# Nanobody recognition of sporulation protein YyaC

Target, sporulation protein YyaC: MDILKISYNNLNAISKISEVLRDIVNEDTLIVCIGSDRVLADSLAPMIGSILEKSTIRNKIFGVLGDSIHALNLEQKIQAIKNNYPNSNIIAIDACISKISDKGTIIISNKPVKPGLGVDKKLLEVGDYSIVGIIGRNKYDIYDTSDPELILDLADVISKSLISILLEKEERMIV

Starting nanobody, numbered sequentially along its chain: EVQLVESGGGVVQPGGSLRLSCVASRIIFSLSIMAWYRQTPGNQRDWLATIFNGNHTSYADSVKGRFTVSRDNAKNTVYLQMNSLRPEDTALYYCRDLLDSYWGQGTLVTVSS

Predicted starting complex, target first:
Amino acid sequence: MDILKISYNNLNAISKISEVLRDIVNEDTLIVCIGSDRVLADSLAPMIGSILEKSTIRNKIFGVLGDSIHALNLEQKIQAIKNNYPNSNIIAIDACISKISDKGTIIISNKPVKPGLGVDKKLLEVGDYSIVGIIGRNKYDIYDTSDPELILDLADVISKSLISILLEKEERMIV
Amino acid sequence: EVQLVESGGGVVQPGGSLRLSCVASRIIFSLSIMAWYRQTPGNQRDWLATIFNGNHTSYADSVKGRFTVSRDNAKNTVYLQMNSLRPEDTALYYCRDLLDSYWGQGTLVTVSS
């Protein structure tokens, strides 16, 4: 079920997302970013992955620019992750279109993603929890979002929210 | 600290061509996503083109077919080839590293008859 729906431009978006993530993520959580780095709209998740990888968080990150997880390699990549980390919780990050939610909405839920912006394939469900950025209402809206600003703003809010709570938890572990 | 330095701006006649360059430092350039923007006085910066680390490109409708973005990873440089220039292309042109949100100082392009 959806735990939080919030617009990226809400002044309190980062703090509200971090507060929800406090009970969802920890230092052992695997962060799996699903999307292709071939088009801007589908690059939201791998951009987030690359931002997280460059940060000082210790979590394992899968799906980054230059080594993305997308429809063509999804099954292989997910199987490898599960083989190497069979007991770890996964938070999946993805982009989606929605006829119900406005573009720029960030949705956190306790359901896996079914990957594939623009891919209509019955695939593995990925993640124990998910963070989804809504990038448009339909495929035509994706053409209208060729401007990178929405994707960059979504990536900024989601990555800062994760970094904030994960670094906070690492500091508390010392005490 | 990322440093981005644009060059190649100047004054050209309508219908003319220019090639802009942006040299990046202190990044892993081959993994970067680079973009070009332009700005006229009193307006926000407008996105023009993006080039991904795999050399995939995308363009704003206003420049598609006239502008070409490319990269040379050995020189840490991204280029904007501008053809069929129009007076409305007069602007300060910026490159940007999309992941880090760093901007160059810009290079001025003036298209006038």

All structures and changes in binding described here were predicted, not measured.

1. The first candidate changed the starting binder, the initial template, by N to H at position 53 and L to E at position 98. It was predicted to grip the target about as tightly. The pose differed: E98 hydrogen-bonded to target T56 and touched L167, whereas L98 had rested against target L152. H53 lacked steady contacts.

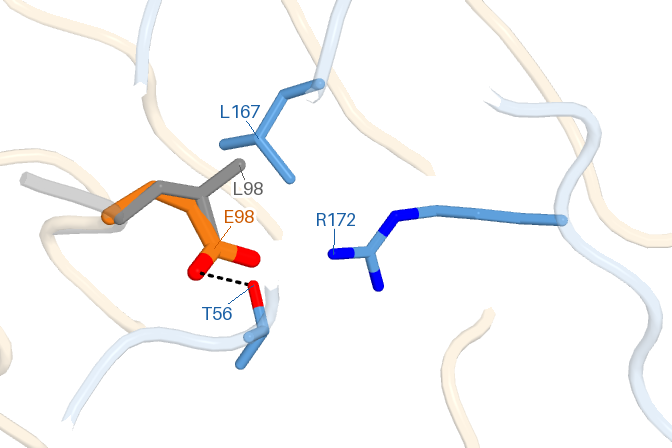
L98E near T56, L167 and R172, with the old binder laid onto the new pose (old side chain gray, new orange, target blue). Throughout, dashed lines are the polar contacts of just the one model drawn; the text follows the consensus of the predictions, so the two can differ.

2. With F to M at position 52 and R to S at position 96, predicted binding was essentially no different. M52 extended the contact from target L40 to D37 and V39, and binder H56 hydrogen-bonded to the backbone of target R38. Target E149 lost its salt bridge with R96 and its hydrogen bond with binder Y37. Gains and losses may have cancelled.

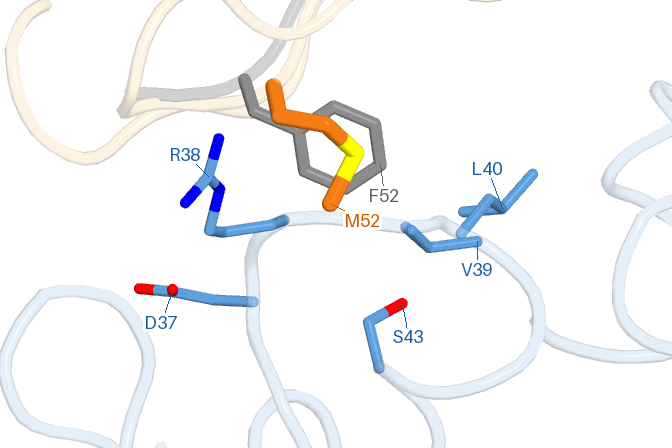
F52M beside target residues D37 to L40.

3. For N to L at position 53 with L to V at position 98, predicted affinity fell sharply. No reliable pose emerged. N53 had grazed target D37, L65 and G66, and L98 had met target L152. Either losing a polar group near D37 or shortening the hydrophobic side chain at 98 could have been responsible.

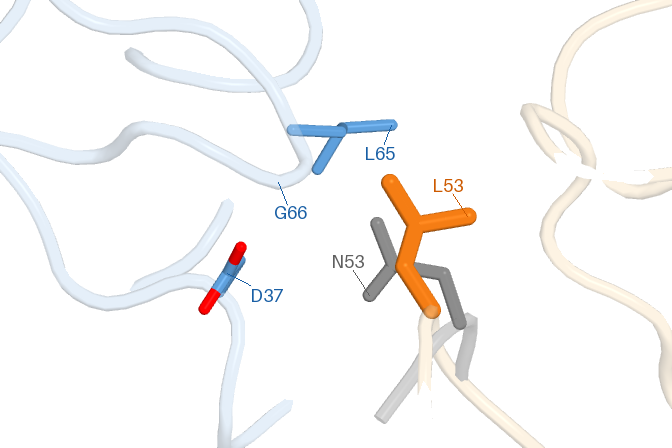
N53L near target D37, L65 and G66.

4. Combining F to L at position 52 with L to Y at position 98 brought little predicted change from the template. L52 touched target V39 as well as L40, and Y98 kept the contact with target L152. Binder I33 and L99, however, both lost touch with target M47, perhaps offsetting any gain.

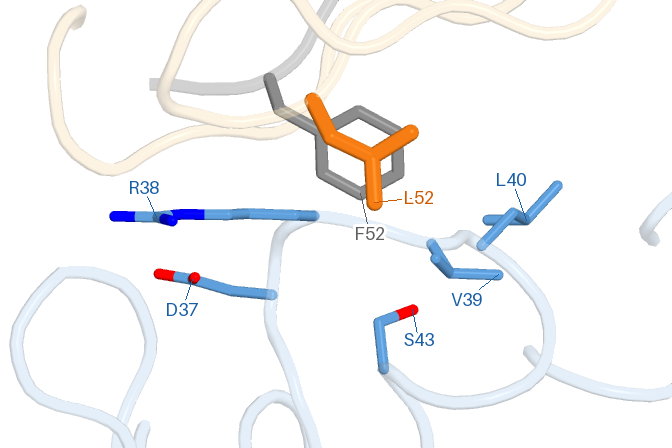
F52L beside target residues D37 to L40.

5. The candidate with F to L at position 52 and S to H at position 58 gained predicted affinity and became the template. L52 lay against target D37 and V39 rather than L40, while H58 reached V39, where serine had made no steady contact. The larger side chain at 58 plausibly helped cover this target loop, although neither mutation was tested alone.

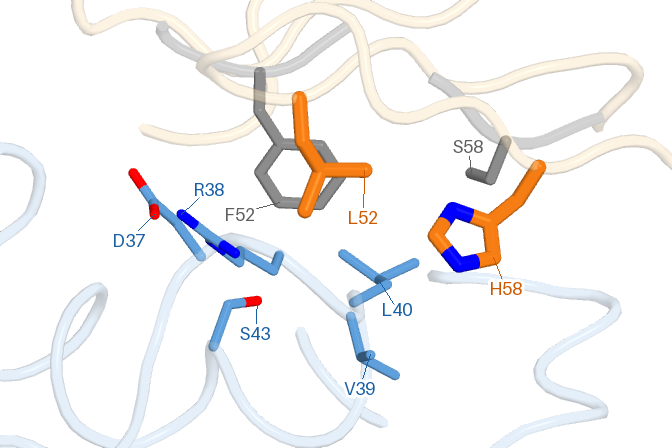
F52L and S58H with the target's D37 to L40 loop.

6. The mutations N to F at position 53 and H to F at position 58 were judged strongly destabilizing for predicted binding. The complex could not be modelled with confidence. In the template, N53 hydrogen-bonded to target D37 and H58 touched target V39. Phenylalanine could not supply that hydrogen bond, one possible cause of the loss.

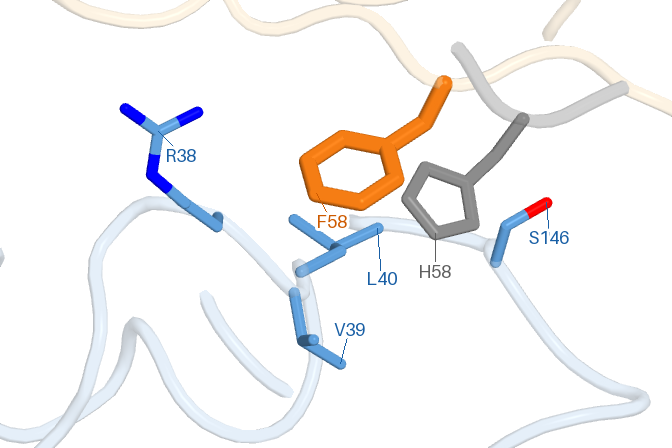
H58F near target R38, V39, L40 and S146.

7. The form carrying L to V at position 52 and L to F at position 98 was predicted to hold the target less tightly. F98 touched target P148 and L152, as leucine had. V52 traded target D37 and V39 for R38 and L40. Binder H56 gained a hydrogen bond to R38's backbone, but H58 lost V39 and binder W47 lost target D147. The shorter valine may have fitted the loop less well.

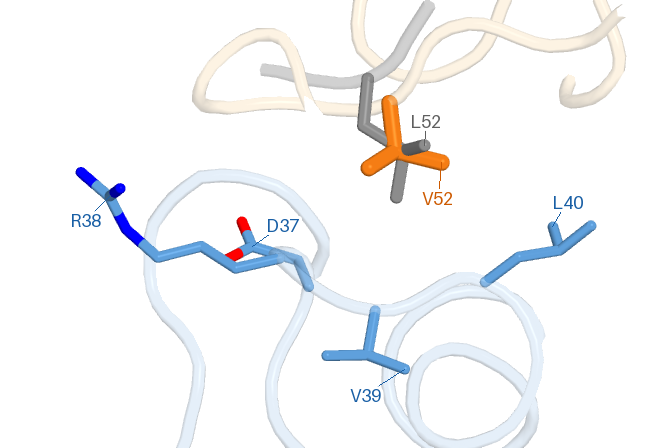
L52V beside target residues D37 to L40.

8. All told, the variant with F to V at position 29 and L to F at position 98 was predicted to bind more strongly, and it became the template. F98 added target L40 and M47 to P148 and L152, suggesting that its ring spanned a hydrophobic patch that leucine only partly covered. Binder W47 and H58 moved from target D147 and V39, respectively, to T145, and binder L99 left target I51. Position 29 made no steady contact before or after, but an indirect effect remained possible, since F98 had not made these extra contacts in candidate 7.

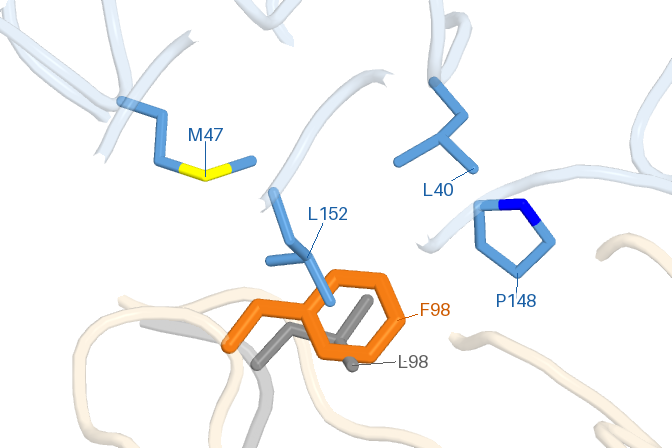
L98F among target L40, M47, P148 and L152.

9. With H to E at position 56 and F to V at position 98, computed affinity dropped far below the template's. No dependable pose was found. H56 had leaned on target R38, which might have welcomed a negative charge. Valine, however, was probably too short for the patch under F98, consistent with candidate 3.

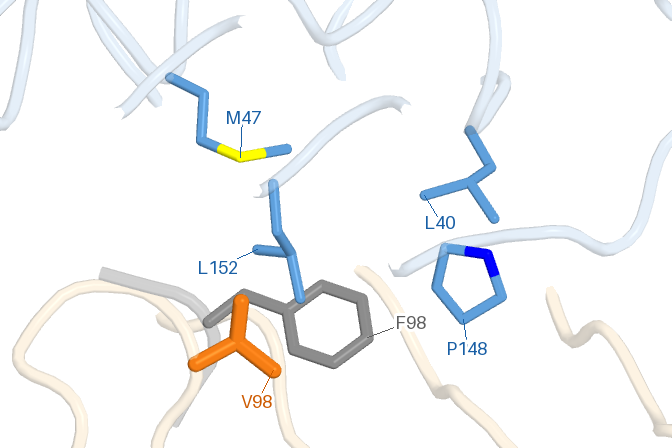
F98V with target L40, M47, P148 and L152.

10. Changing H to Y at position 56 and D to W at position 100 left the binder roughly level with the template in predicted binding. Y56 preserved the ring contact with target R38. W100 lay against target K54 in place of a salt bridge, and binder L99 regained target I51. Nonpolar contact may have compensated for the lost charge pair.

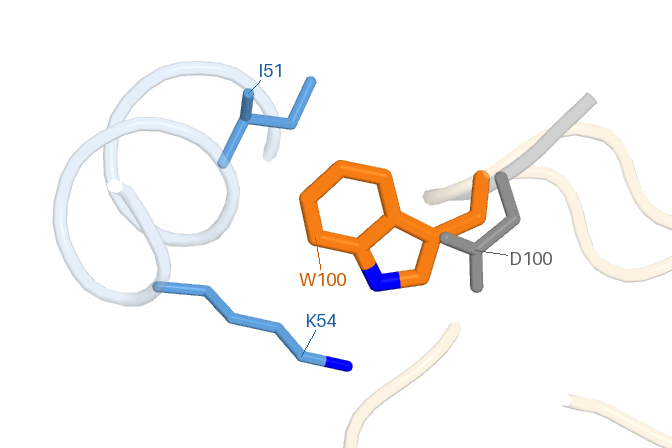
D100W near target I51 and K54.

11. The variant with L to D at position 31 and I to V at position 33 lost much of its predicted affinity. Its placement on the target was uncertain. L31 had brushed target L65 and G66, and I33 had pressed against L65. Adding charge and trimming a side chain could each have weakened this nonpolar contact.

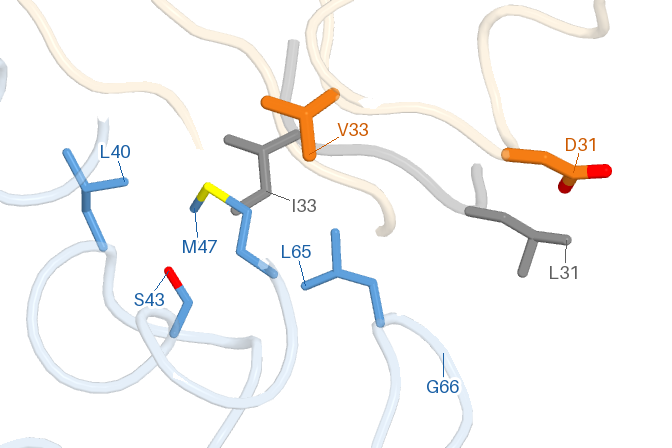
I33V and L31D near target L40, M47, L65 and G66.

12. Together, F to L at position 98 and L to Y at position 99 were predicted to destabilize binding severely. No convincing complex resulted. Leucine had served at 98 in earlier templates, so suspicion fell more on Y99. L99 had nestled against target M47, S50 and L65, where tyrosine may have been too bulky.

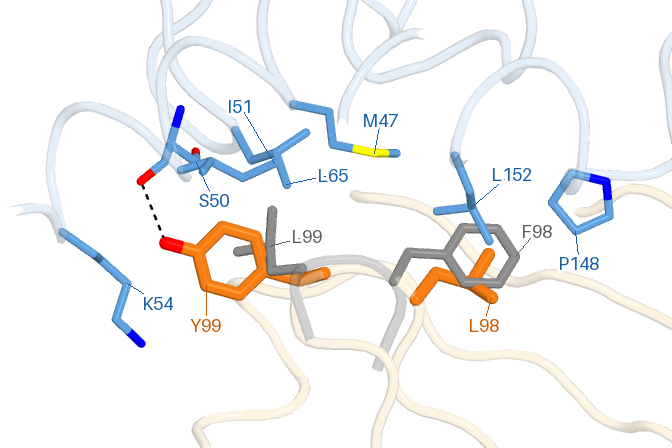
L99Y and F98L near target M47, S50, L65, P148 and L152.

13. The form with L to E at position 52 and F to W at position 98 had a far weaker predicted grip. Its pose could not be trusted. L52 had covered target D37, R38, V39 and L40, so glutamate risked repulsion from D37 and burial beside nonpolar groups. Tryptophan might also have overfilled the site of F98.

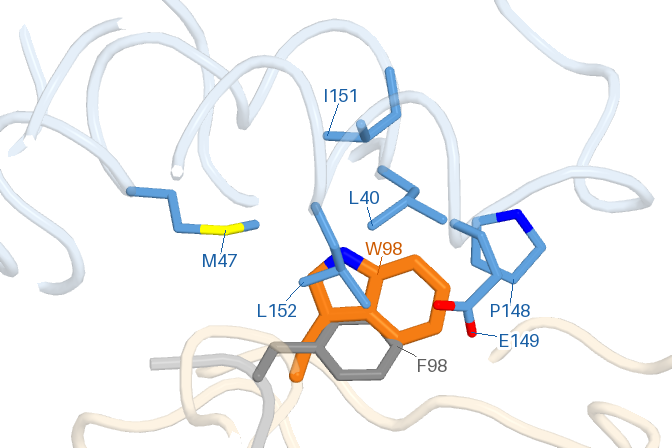
F98W near target L40, M47, P148 and L152, with the variant laid onto the earlier design's pose.

14. Overall, I to F at position 27 with Y to F at position 59 gave much weaker predicted binding. The modelling settled on no secure pose. I27 had only skimmed target K54, and Y59 target T145, so the contacts did not explain so large a loss.

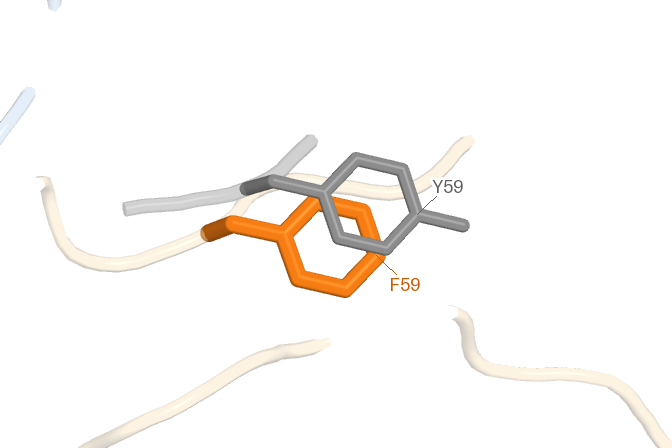
Y59F, with no target residue close enough to be drawn.

15. For I to L at position 27 with L to S at position 99, expected affinity fell steeply. No well-defined complex was obtained. I27 had been marginal to target K54, whereas L99 had engaged target M47, S50 and L65. Small, polar serine probably left that surface uncovered, though position 27 had also changed in candidate 14.

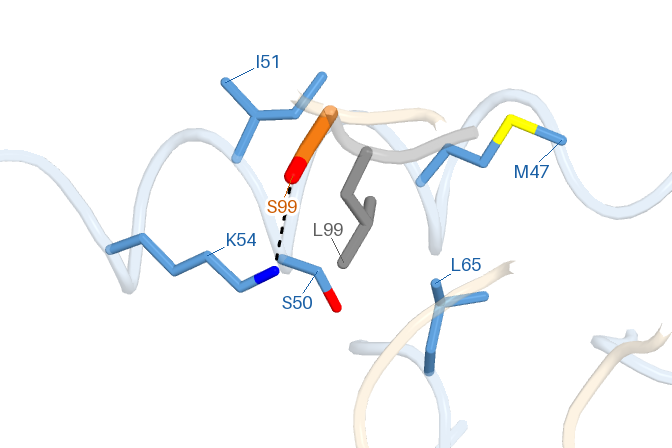
L99S near target M47, S50 and L65.

16. Pairing H to Y at position 56 with L to F at position 99 was a large predicted regression from the template. The binder found no credible placement. Y56 had been accommodated against target R38 in candidate 10, which pointed toward F99. The site at target M47, S50 and L65 seemed to require leucine's shape as well as its hydrophobicity.

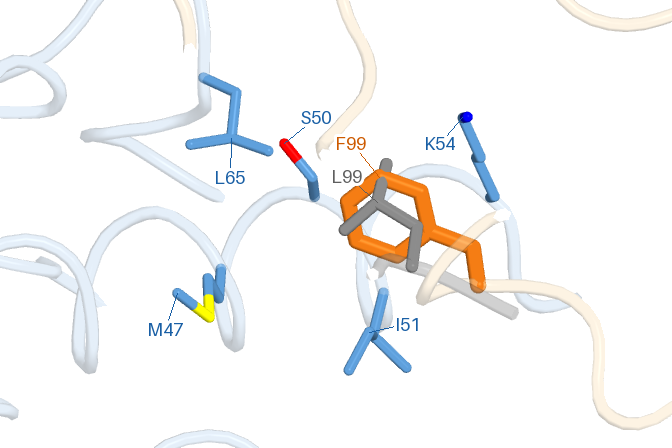
L99F near target M47, S50 and L65.

17. With I to E at position 33 and R to K at position 96, the binder suffered a large loss of predicted affinity. The pose was unresolved. Lysine retained the charge that had paired R96 with target E149, and even serine had been tolerated there in candidate 2. Replacing I33 with an acid beside nonpolar target L65 was the likelier cause.

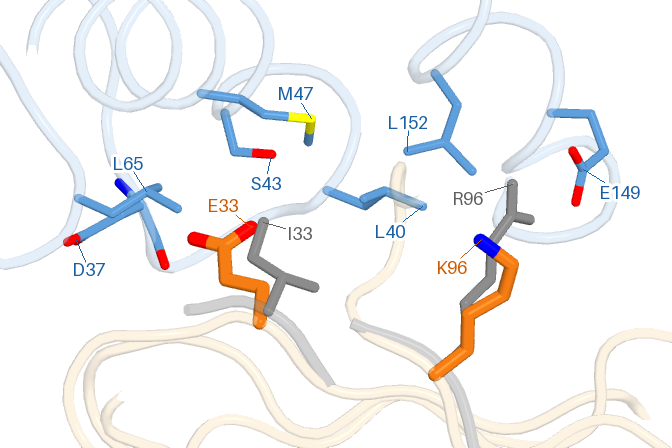
I33E and R96K near target M47, L65 and E149, with the variant laid onto the earlier design's pose.

18. The mutations L to E at position 31 and L to V at position 52 proved highly unfavorable for predicted binding. E31 still grazed target L65 but no longer G66, and binder I33 picked up target L40. V52 kept only target R38, giving up D37, V39 and L40. As in candidate 7, valine appeared to cover the loop poorly, although the charge at 31 may have contributed.

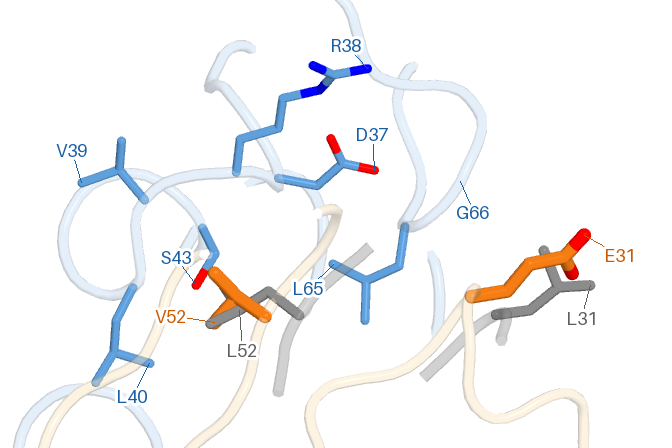
L52V and L31E near target D37 to L40, L65 and G66.

The best design was candidate 8, which carried F to V at position 29, F to L at position 52, S to H at position 58 and L to F at position 98. It was predicted to bind far better than the starting nanobody, with moderate confidence in the modelled interface.

Its sequence was: EVQLVESGGGVVQPGGSLRLSCVASRIIVSLSIMAWYRQTPGNQRDWLATILNGNHTHYADSVKGRFTVSRDNAKNTVYLQMNSLRPEDTALYYCRDFLDSYWGQGTLVTVSS

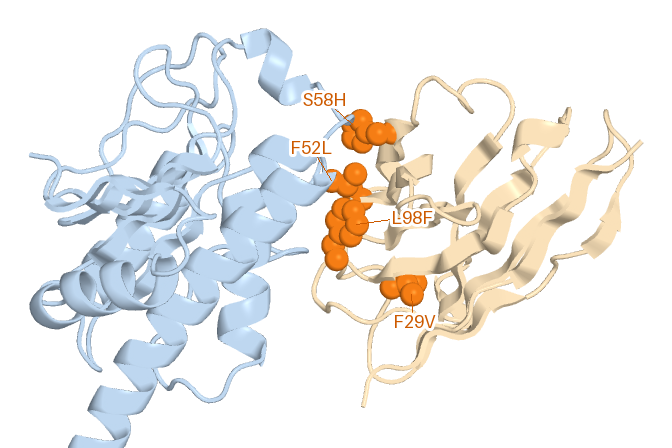
The final complex, with the target pale blue, the binder pale orange and side chains that differ from the start as orange spheres.

Because mutations came in pairs, preferences at single positions remained inferences. The predictions favored a hydrophobic center in the binder's CDR3: phenylalanine at 98 across target L40, M47, P148 and L152, and leucine at 99 against target M47, S50 and L65, with binder I33 also meeting L65. In CDR2 they favored leucine at 52 along the target's D37 to L40 loop, asparagine at 53 to hydrogen-bond with D37, histidine or tyrosine at 56 against R38, and histidine at 58 near target V39 or T145. Binder W47 rested on target T145 and P148, and binder Y37 hydrogen-bonded to target E149. The salt bridges from binder R96 to E149 and D100 to K54 appeared replaceable when other contacts were gained. The predictions argued against valine at 52 or 98, serine or an aromatic ring at 99, large nonpolar residues at 53, and acidic side chains at 31, 33 or 52.